User: The target is a pyocin activator PrtN family protein from Pseudomonadota.

Target sequence: MNTNFALLARFESPTINLKDVTEEFFGIRINTAMMKIKAKEFPVPTFKLMAEQRCPTFIKVEDLAAYIDKQHAEAKAEWQSVNGC

Starting minibinder sequence: HSKKELQALIREAKEVKEDYQQLYELYHKQKAKLKNAGGEKKENLQLIIKMAKELMEQDKKRLAELIEEIIALQ

A model of the two together, with the target as the first chain:
Amino acid sequence: MNTNFALLARFESPTINLKDVTEEFFGIRINTAMMKIKAKEFPVPTFKLMAEQRCPTFIKVEDLAAYIDKQHAEAKAEWQSVNGC
Amino acid sequence: HSKKELQALIREAKEVKEDYQQLYELYHKQKAKLKNAGGEKKENLQLIIKMAKELMEQDKKRLAELIEEIIALQ
């Protein structure tokens, strides 16, 4: 829950233009992200508000937050497995 | 100030290299899928493969430009 609130505070919106997060969170440029979406290889749900090709692509903050928490949980479990206890 | 310009160029160069690596992985993953594809699925994969290759070439060109700019500021 703190991830979702932190992202909302940072982005000041429940909806994020995908191009504003692709580099920082996914290490890819917007056109590469669009190719991954077309190939069904992008790990977060995306949507457009209109069907036009040139309409921006968005993600919900809650879905980005859930993805971050999922990636963290998987990494933490692996770290614990290797380090014991 | 030229220090800030250099840092921005280096950051972009790193981003372009990371993007290229992601495109490289996407390209090969889609090529592997092509072996079992037919009809509309095959056409869609071929389009993605073509565009991924074009984006990879764009990244290579941008990286070369960035390297020249970085050298010029040093």

All structures and binding changes here are computational predictions, unconfirmed by measurement.

What happens to binding when the binder carries E18->R, D19->V and K33->I?

Expert: It probably deteriorates sharply. All three sit in the binder's first helix. Originally, E18 grazes target G27, D19 hydrogen-bonds to target T32 and the R29 backbone, and K33 forms a salt bridge with target E41. Valine and isoleucine cannot make those polar bonds, but the variant has no reliable modelled placement, and no single mutation can be blamed.

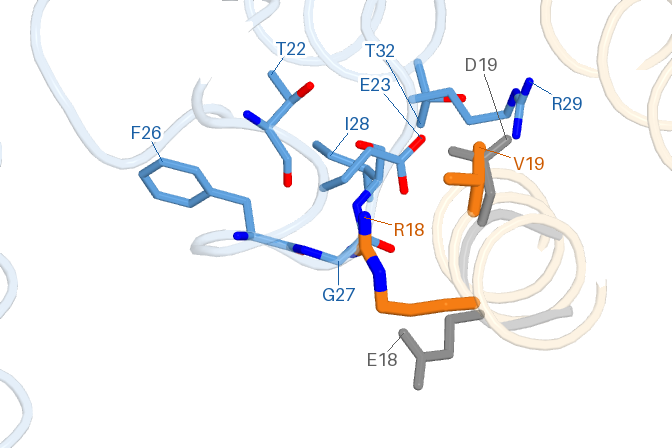
D19->V and E18->R are overlaid on the earlier pose near target G27, I28, R29 and T32, with old side chains gray, new ones orange and target residues blue. In every panel, a dashed line is a polar contact in that particular model; a bond that most other predictions lack is treated as absent in the text.

User: Would A32->E be worth keeping?

Expert: Not especially; predicted binding barely changes. Neither alanine nor glutamate at this first-helix position makes steady contact with the target, so the starting design remains the running best.

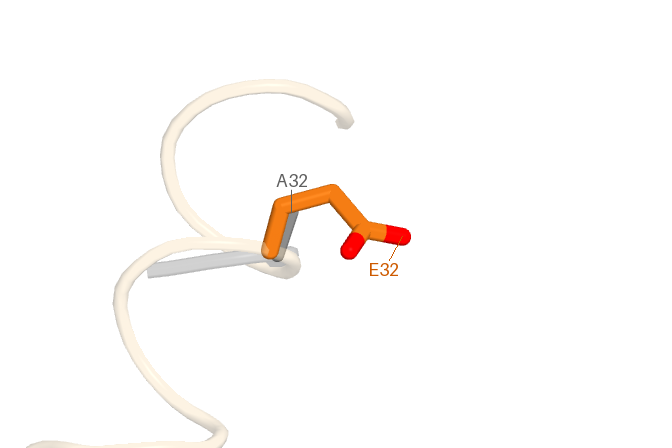
A32->E is shown with no target residue close enough to draw.

User: Would you expect L55->K to help the binder engage the target?

Expert: No, it is predicted to hinder engagement greatly. L55, in the binder's second helix, packs against target N31. With lysine there, the binder's position becomes uncertain, perhaps because a charge is costly where leucine supplied a nonpolar surface.

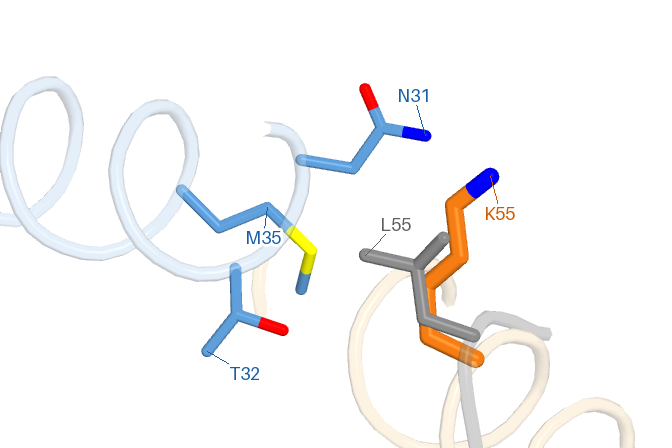
L55->K is shown beside target N31, T32 and M35.

User: If we introduce L55->Y, should the binder improve?

Expert: No, expect a decline. Tyrosine keeps leucine's contact with target N31 and reaches M35, which binder I48 now touches too. The added contacts do not explain the loss, though the bulky ring may fit less comfortably than leucine.

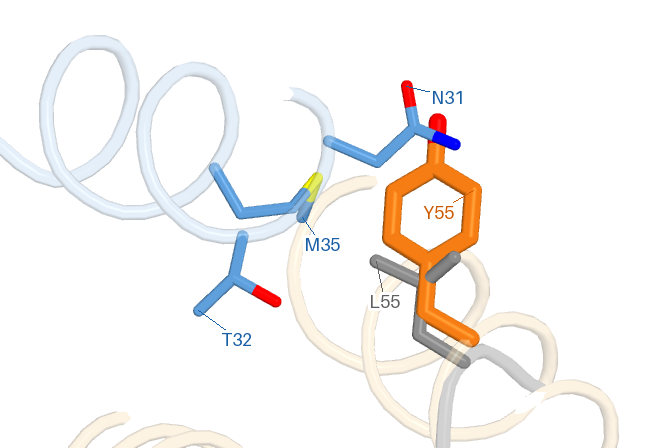
L55->Y appears with target N31, T32 and M35.

User: What does I48->F do to binding?

Expert: Binding probably stays level. In the second helix, I48 rests against target K38 and A39. Phenylalanine keeps both and adds M35, while binder K33 loses its salt bridge to target E41. The larger hydrophobe seems tolerated, but is not carried forward.

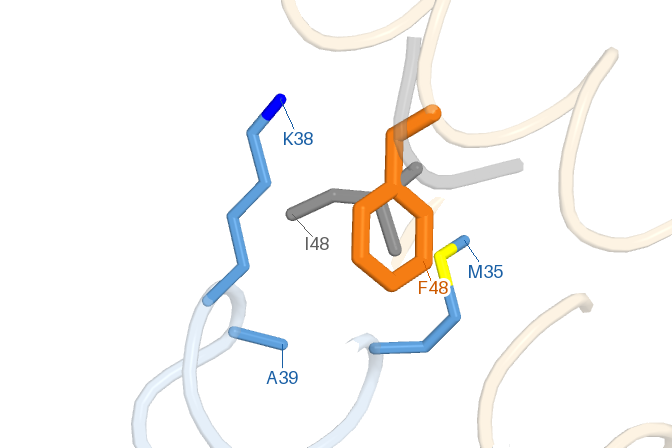
I48->F is drawn alongside target M35, K38 and A39.

User: Is D19->V worth adopting on its own?

Expert: No, predicted binding declines steeply. Binder D19 nestles against target I28, R29 and T32, hydrogen-bonding to the R29 backbone and to T32. Valine cannot accept hydrogen bonds through its side chain, and no dependable pose emerges. This suggests that D19 anchors the binder on the target's loop.

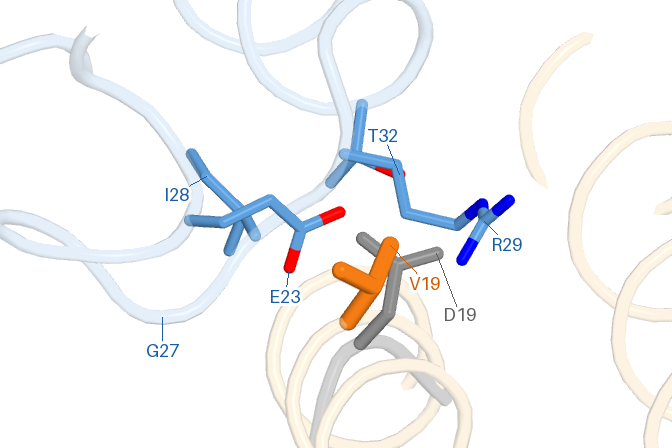
D19->V is overlaid on the earlier pose near target I28, R29 and T32.

User: Would Q22->R, L23->I and K29->A together help engagement?

Expert: No, they should hinder it. Along the first helix, Q22 touches target I28 and hydrogen-bonds to K36, L23 leans on target T32, and K29 pairs with target E41. Arginine could repel K36, and alanine cannot form a salt bridge, but the variant's placement is too uncertain to confirm either explanation.

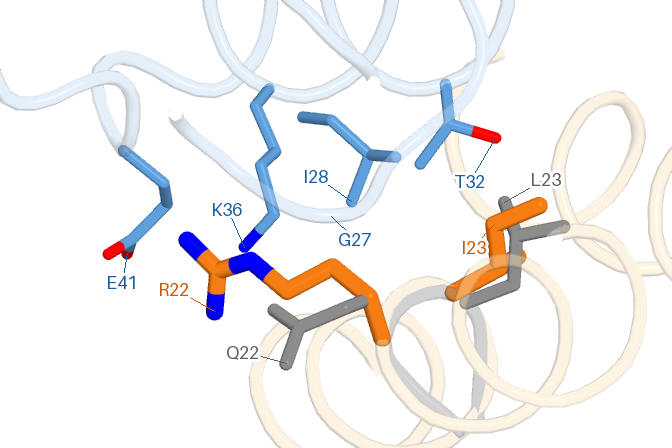
Q22->R and L23->I are overlaid on the earlier pose near target I28, T32 and K36.

User: Should we expect an improvement from E12->V?

Expert: No, expect weaker binding. E12, in the first helix, only brushes target R29, yet the valine variant lacks a trustworthy pose. So slight a contact explains little, although glutamate may offer a useful attraction to that arginine.

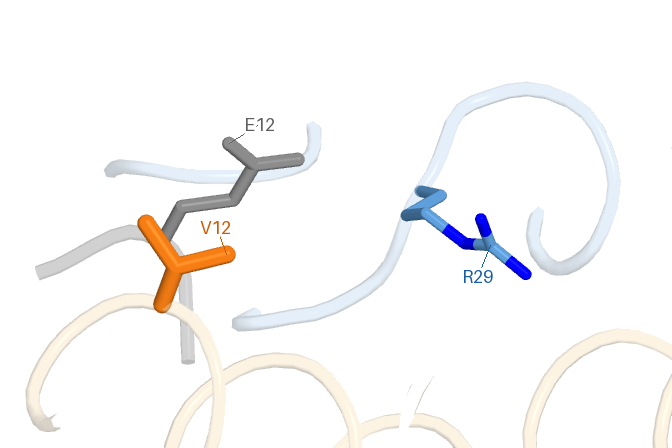
E12->V is shown near target R29.

User: How does binding respond to E15->I?

Expert: It probably improves. Binder E15, in the first helix, lies close to the similarly charged target E23. Isoleucine packs against E23 instead, plausibly replacing repulsion with a useful contact. Binder E18 also settles against target G27, and Q22 gains a hydrogen bond to the target's F26 backbone. This design becomes the running best.

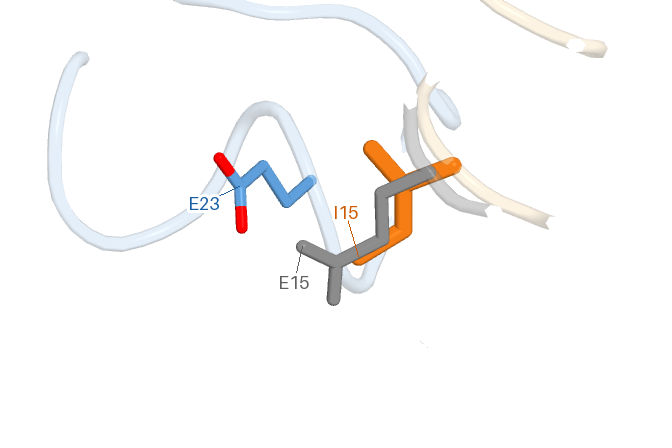
E15->I appears beside target E23.

User: Would L23->M, K29->R and Q30->E be worth adding?

Expert: No, predicted binding falls a long way. In the first helix, methionine keeps L23's contact with target T32 and adds M35. Arginine preserves K29's salt bridge to target E41 but approaches the positive K36. Where Q30 skimmed target A39 and E41, glutamate packs on A39 and puts negative charge near E41. The binder also loses K33's salt bridge and I48's contact with A39. The two like-charge encounters may be responsible, though neither is isolated.

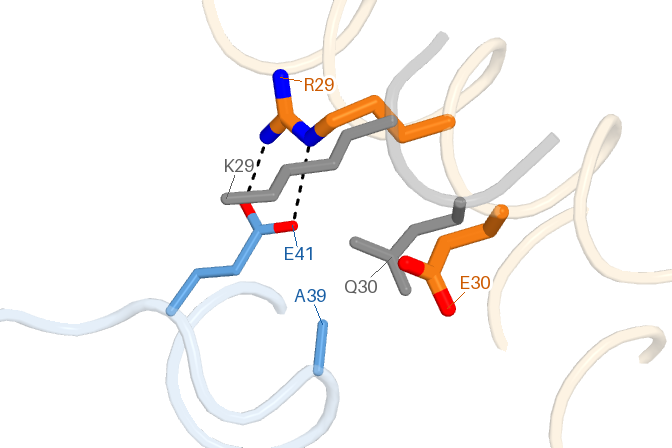
K29->R and Q30->E are shown with target A39 and E41.

User: Would you expect D19->N to help?

Expert: No, it should weaken engagement. Asparagine retains both hydrogen bonds, to target T32 and the R29 backbone, but stops packing against T32, and binder Q22 loses its bond to target F26. Aspartate's charge may make it a stronger acceptor and suit the nearby R29, so similar shape seems insufficient.

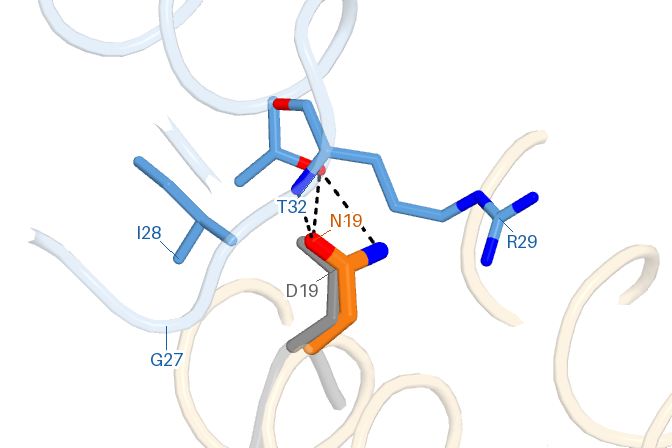
D19->N is drawn with target G27, I28, R29 and T32.

User: If we introduce E18->N, should the binder improve?

Expert: Yes, improvement is expected. Binder E18 merely rests against target G27, whereas the shorter asparagine hydrogen-bonds to its backbone. Glycine leaves the backbone accessible, and an amide can donate a hydrogen bond where glutamate cannot. The gain comes despite binder Q22 losing its bond to target F26. The running best now carries E15->I and E18->N.

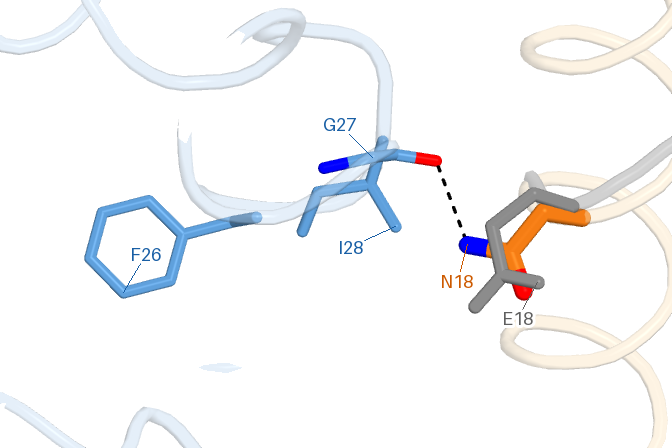
E18->N is shown against target F26, G27 and I28.

User: What happens to binding with M51->Q?

Expert: It probably stays level. Glutamine packs against target M35 from the second helix, as methionine does. Meanwhile, target R29 switches its salt bridge from binder E12, its partner in the running best, to binder D59. The mutation is not kept here.

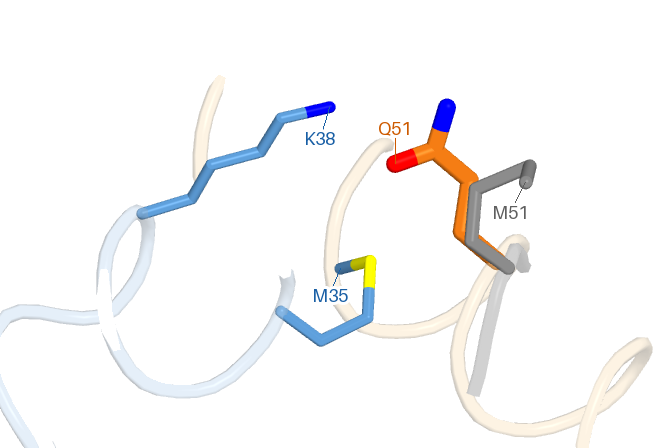
M51->Q appears with target M35 and K38.

User: Would E12->Y, L26->I and L55->N be worth keeping?

Expert: No, predicted binding drops heavily. Tyrosine gives up E12's salt bridge to target R29, which pairs with binder D59. In the first helix, L26 contacts target M35 and E41, while isoleucine packs only against K36. Asparagine at 55 hydrogen-bonds to target N31 and touches M35. Binder L23 also reaches M35, but D19 loses its packing on T32. Disrupted leucine packing may contribute, though the effects cannot be separated.

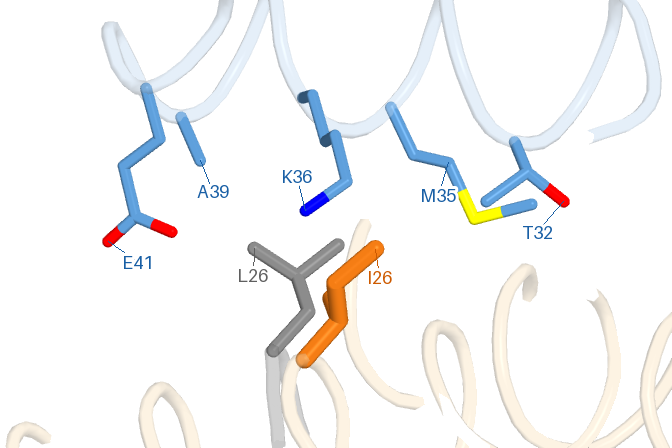
L26->I is shown among target T32, M35, K36, A39 and E41.

User: Would E12->A, D19->E and Q22->F help the binder engage?

Expert: No, they should hinder it severely, and the modelled placement becomes unreliable. Alanine cannot keep E12's salt bridge to target R29, nor phenylalanine Q22's hydrogen bond to target K36. Glutamate preserves D19's charge but may be too long for its bonds to the target. Any of these could contribute.

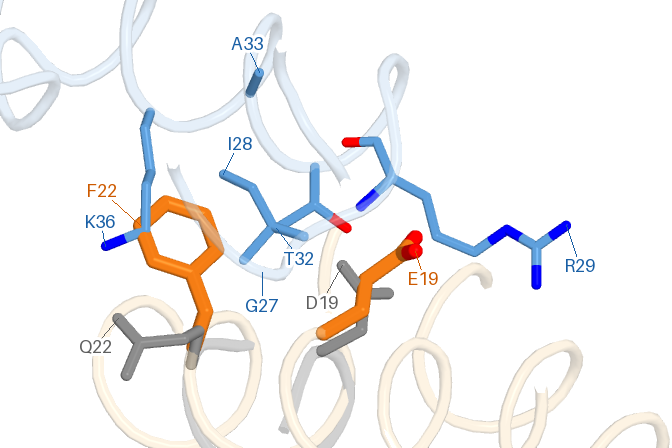
D19->E and Q22->F are overlaid on the earlier pose near target I28, R29, T32 and K36.

User: Should we expect Q58->E to improve the binder?

Expert: No, expect no meaningful change. This second-helix position has no lasting target contact with either side chain, so the running best stands.

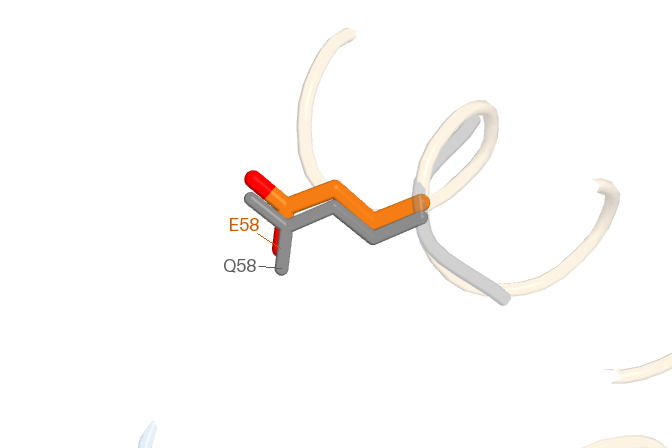
Q58->E is shown without any target residue in drawing range.

User: What happens with Q7->E, Q21->K and N36->T?

Expert: Binding probably holds level. None of these first-helix positions steadily touches the target, before or after. Target R29 again trades binder E12 for D59, and the mutations are left behind.

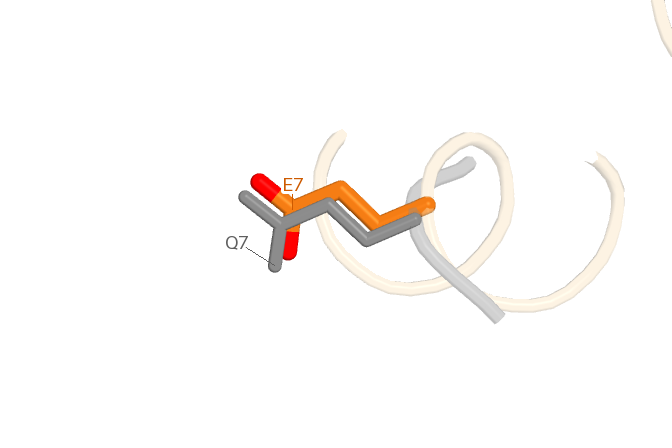
Q7->E is shown with no target residue near enough to draw.

User: Is Q22->E worth adopting?

Expert: Not especially; predicted binding hardly moves. Glutamate keeps the contact with target I28 and replaces glutamine's hydrogen bond to K36 with a salt bridge. The cost of drawing a charge away from water may offset that attraction. The binder keeps Q22.

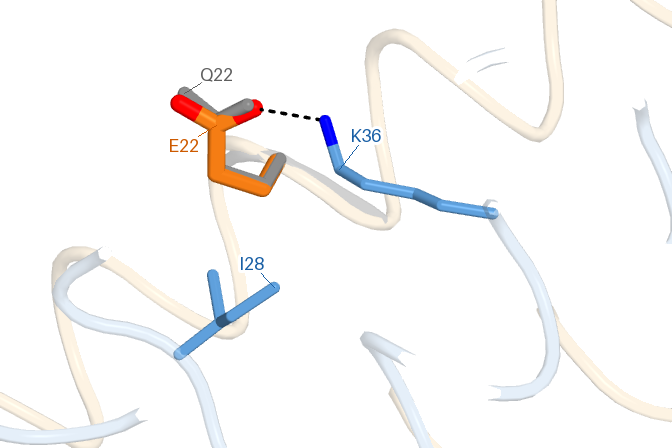
Q22->E is drawn beside target I28 and K36.

User: Would you expect M51->Q, A52->T and A64->P to help?

Expert: Yes, they should help. All lie in the second helix. Q51 preserves methionine's packing against target M35 and adds a hydrogen bond to K38. T52 just brushes M35, where alanine had no steady contact, and position 64 stays clear of the target. Binder I15 also gains contact with target G27, and Q30 with A39. M51->Q alone makes no clear difference, and proline usually disturbs helices, so the credit belongs to the combination, which becomes the running best.

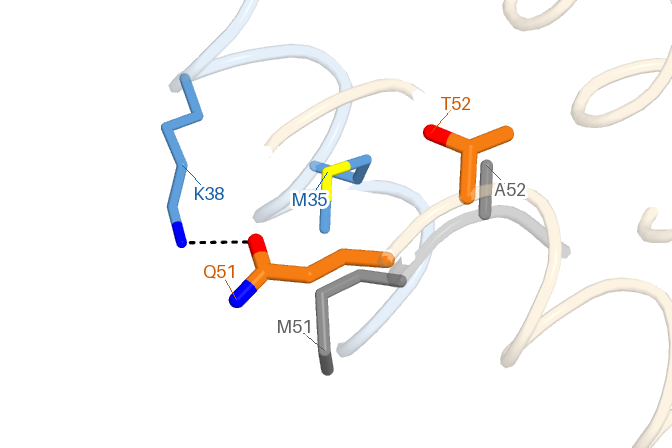
M51->Q and A52->T are shown with target M35 and K38.

User: Which design is best overall?

Expert: The one carrying E15->I, E18->N, M51->Q, A52->T and A64->P. Its interface is confidently modelled, and it is predicted to bind far better than the start.

Final sequence: HSKKELQALIREAKIVKNDYQQLYELYHKQKAKLKNAGGEKKENLQLIIKQTKELMEQDKKRLPELIEEIIALQ

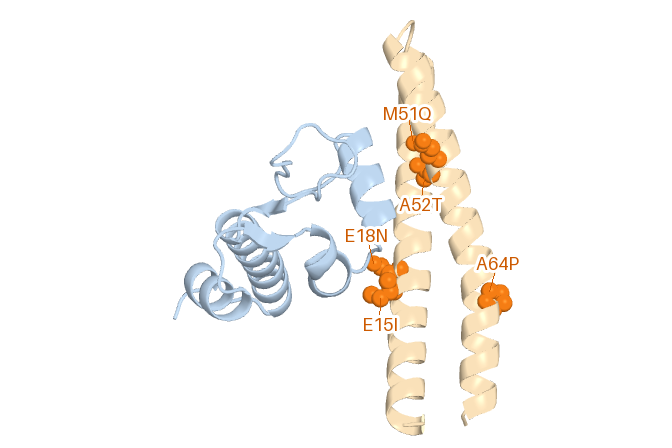
The whole final complex shows the target in pale blue and the binder in pale orange, with side chains that differ from the start as orange spheres.

User: What does this target want from a binder?

Expert: The predictions favor short polar side chains against the target's G27 to R29 loop. Binder D19 appears central, bonding to the R29 backbone and T32, while N18 bonds to the G27 backbone. Beside them, nonpolar I15 is preferred to glutamate opposite target E23, and acidic E12 and D59 can pair with target R29.

Along the target's N31 to A39 helix, the favored design packs with binder L23, L26, I48 and L55. Position 48 tolerates phenylalanine, but 55 prefers leucine to lysine or tyrosine. Glutamine or methionine at 51 can cover target M35, and glutamine or glutamate at 22 can meet target K36. Binder K29 and K33 complement target E41, although their individual importance is not established.

The predictions argue against replacing binder D19, even with asparagine, against valine at 12 and, less certainly, against bringing like charges near target K36 or E41. Mutations confined to positions away from the interface offer little, and extra contacts alone do not ensure better predicted binding.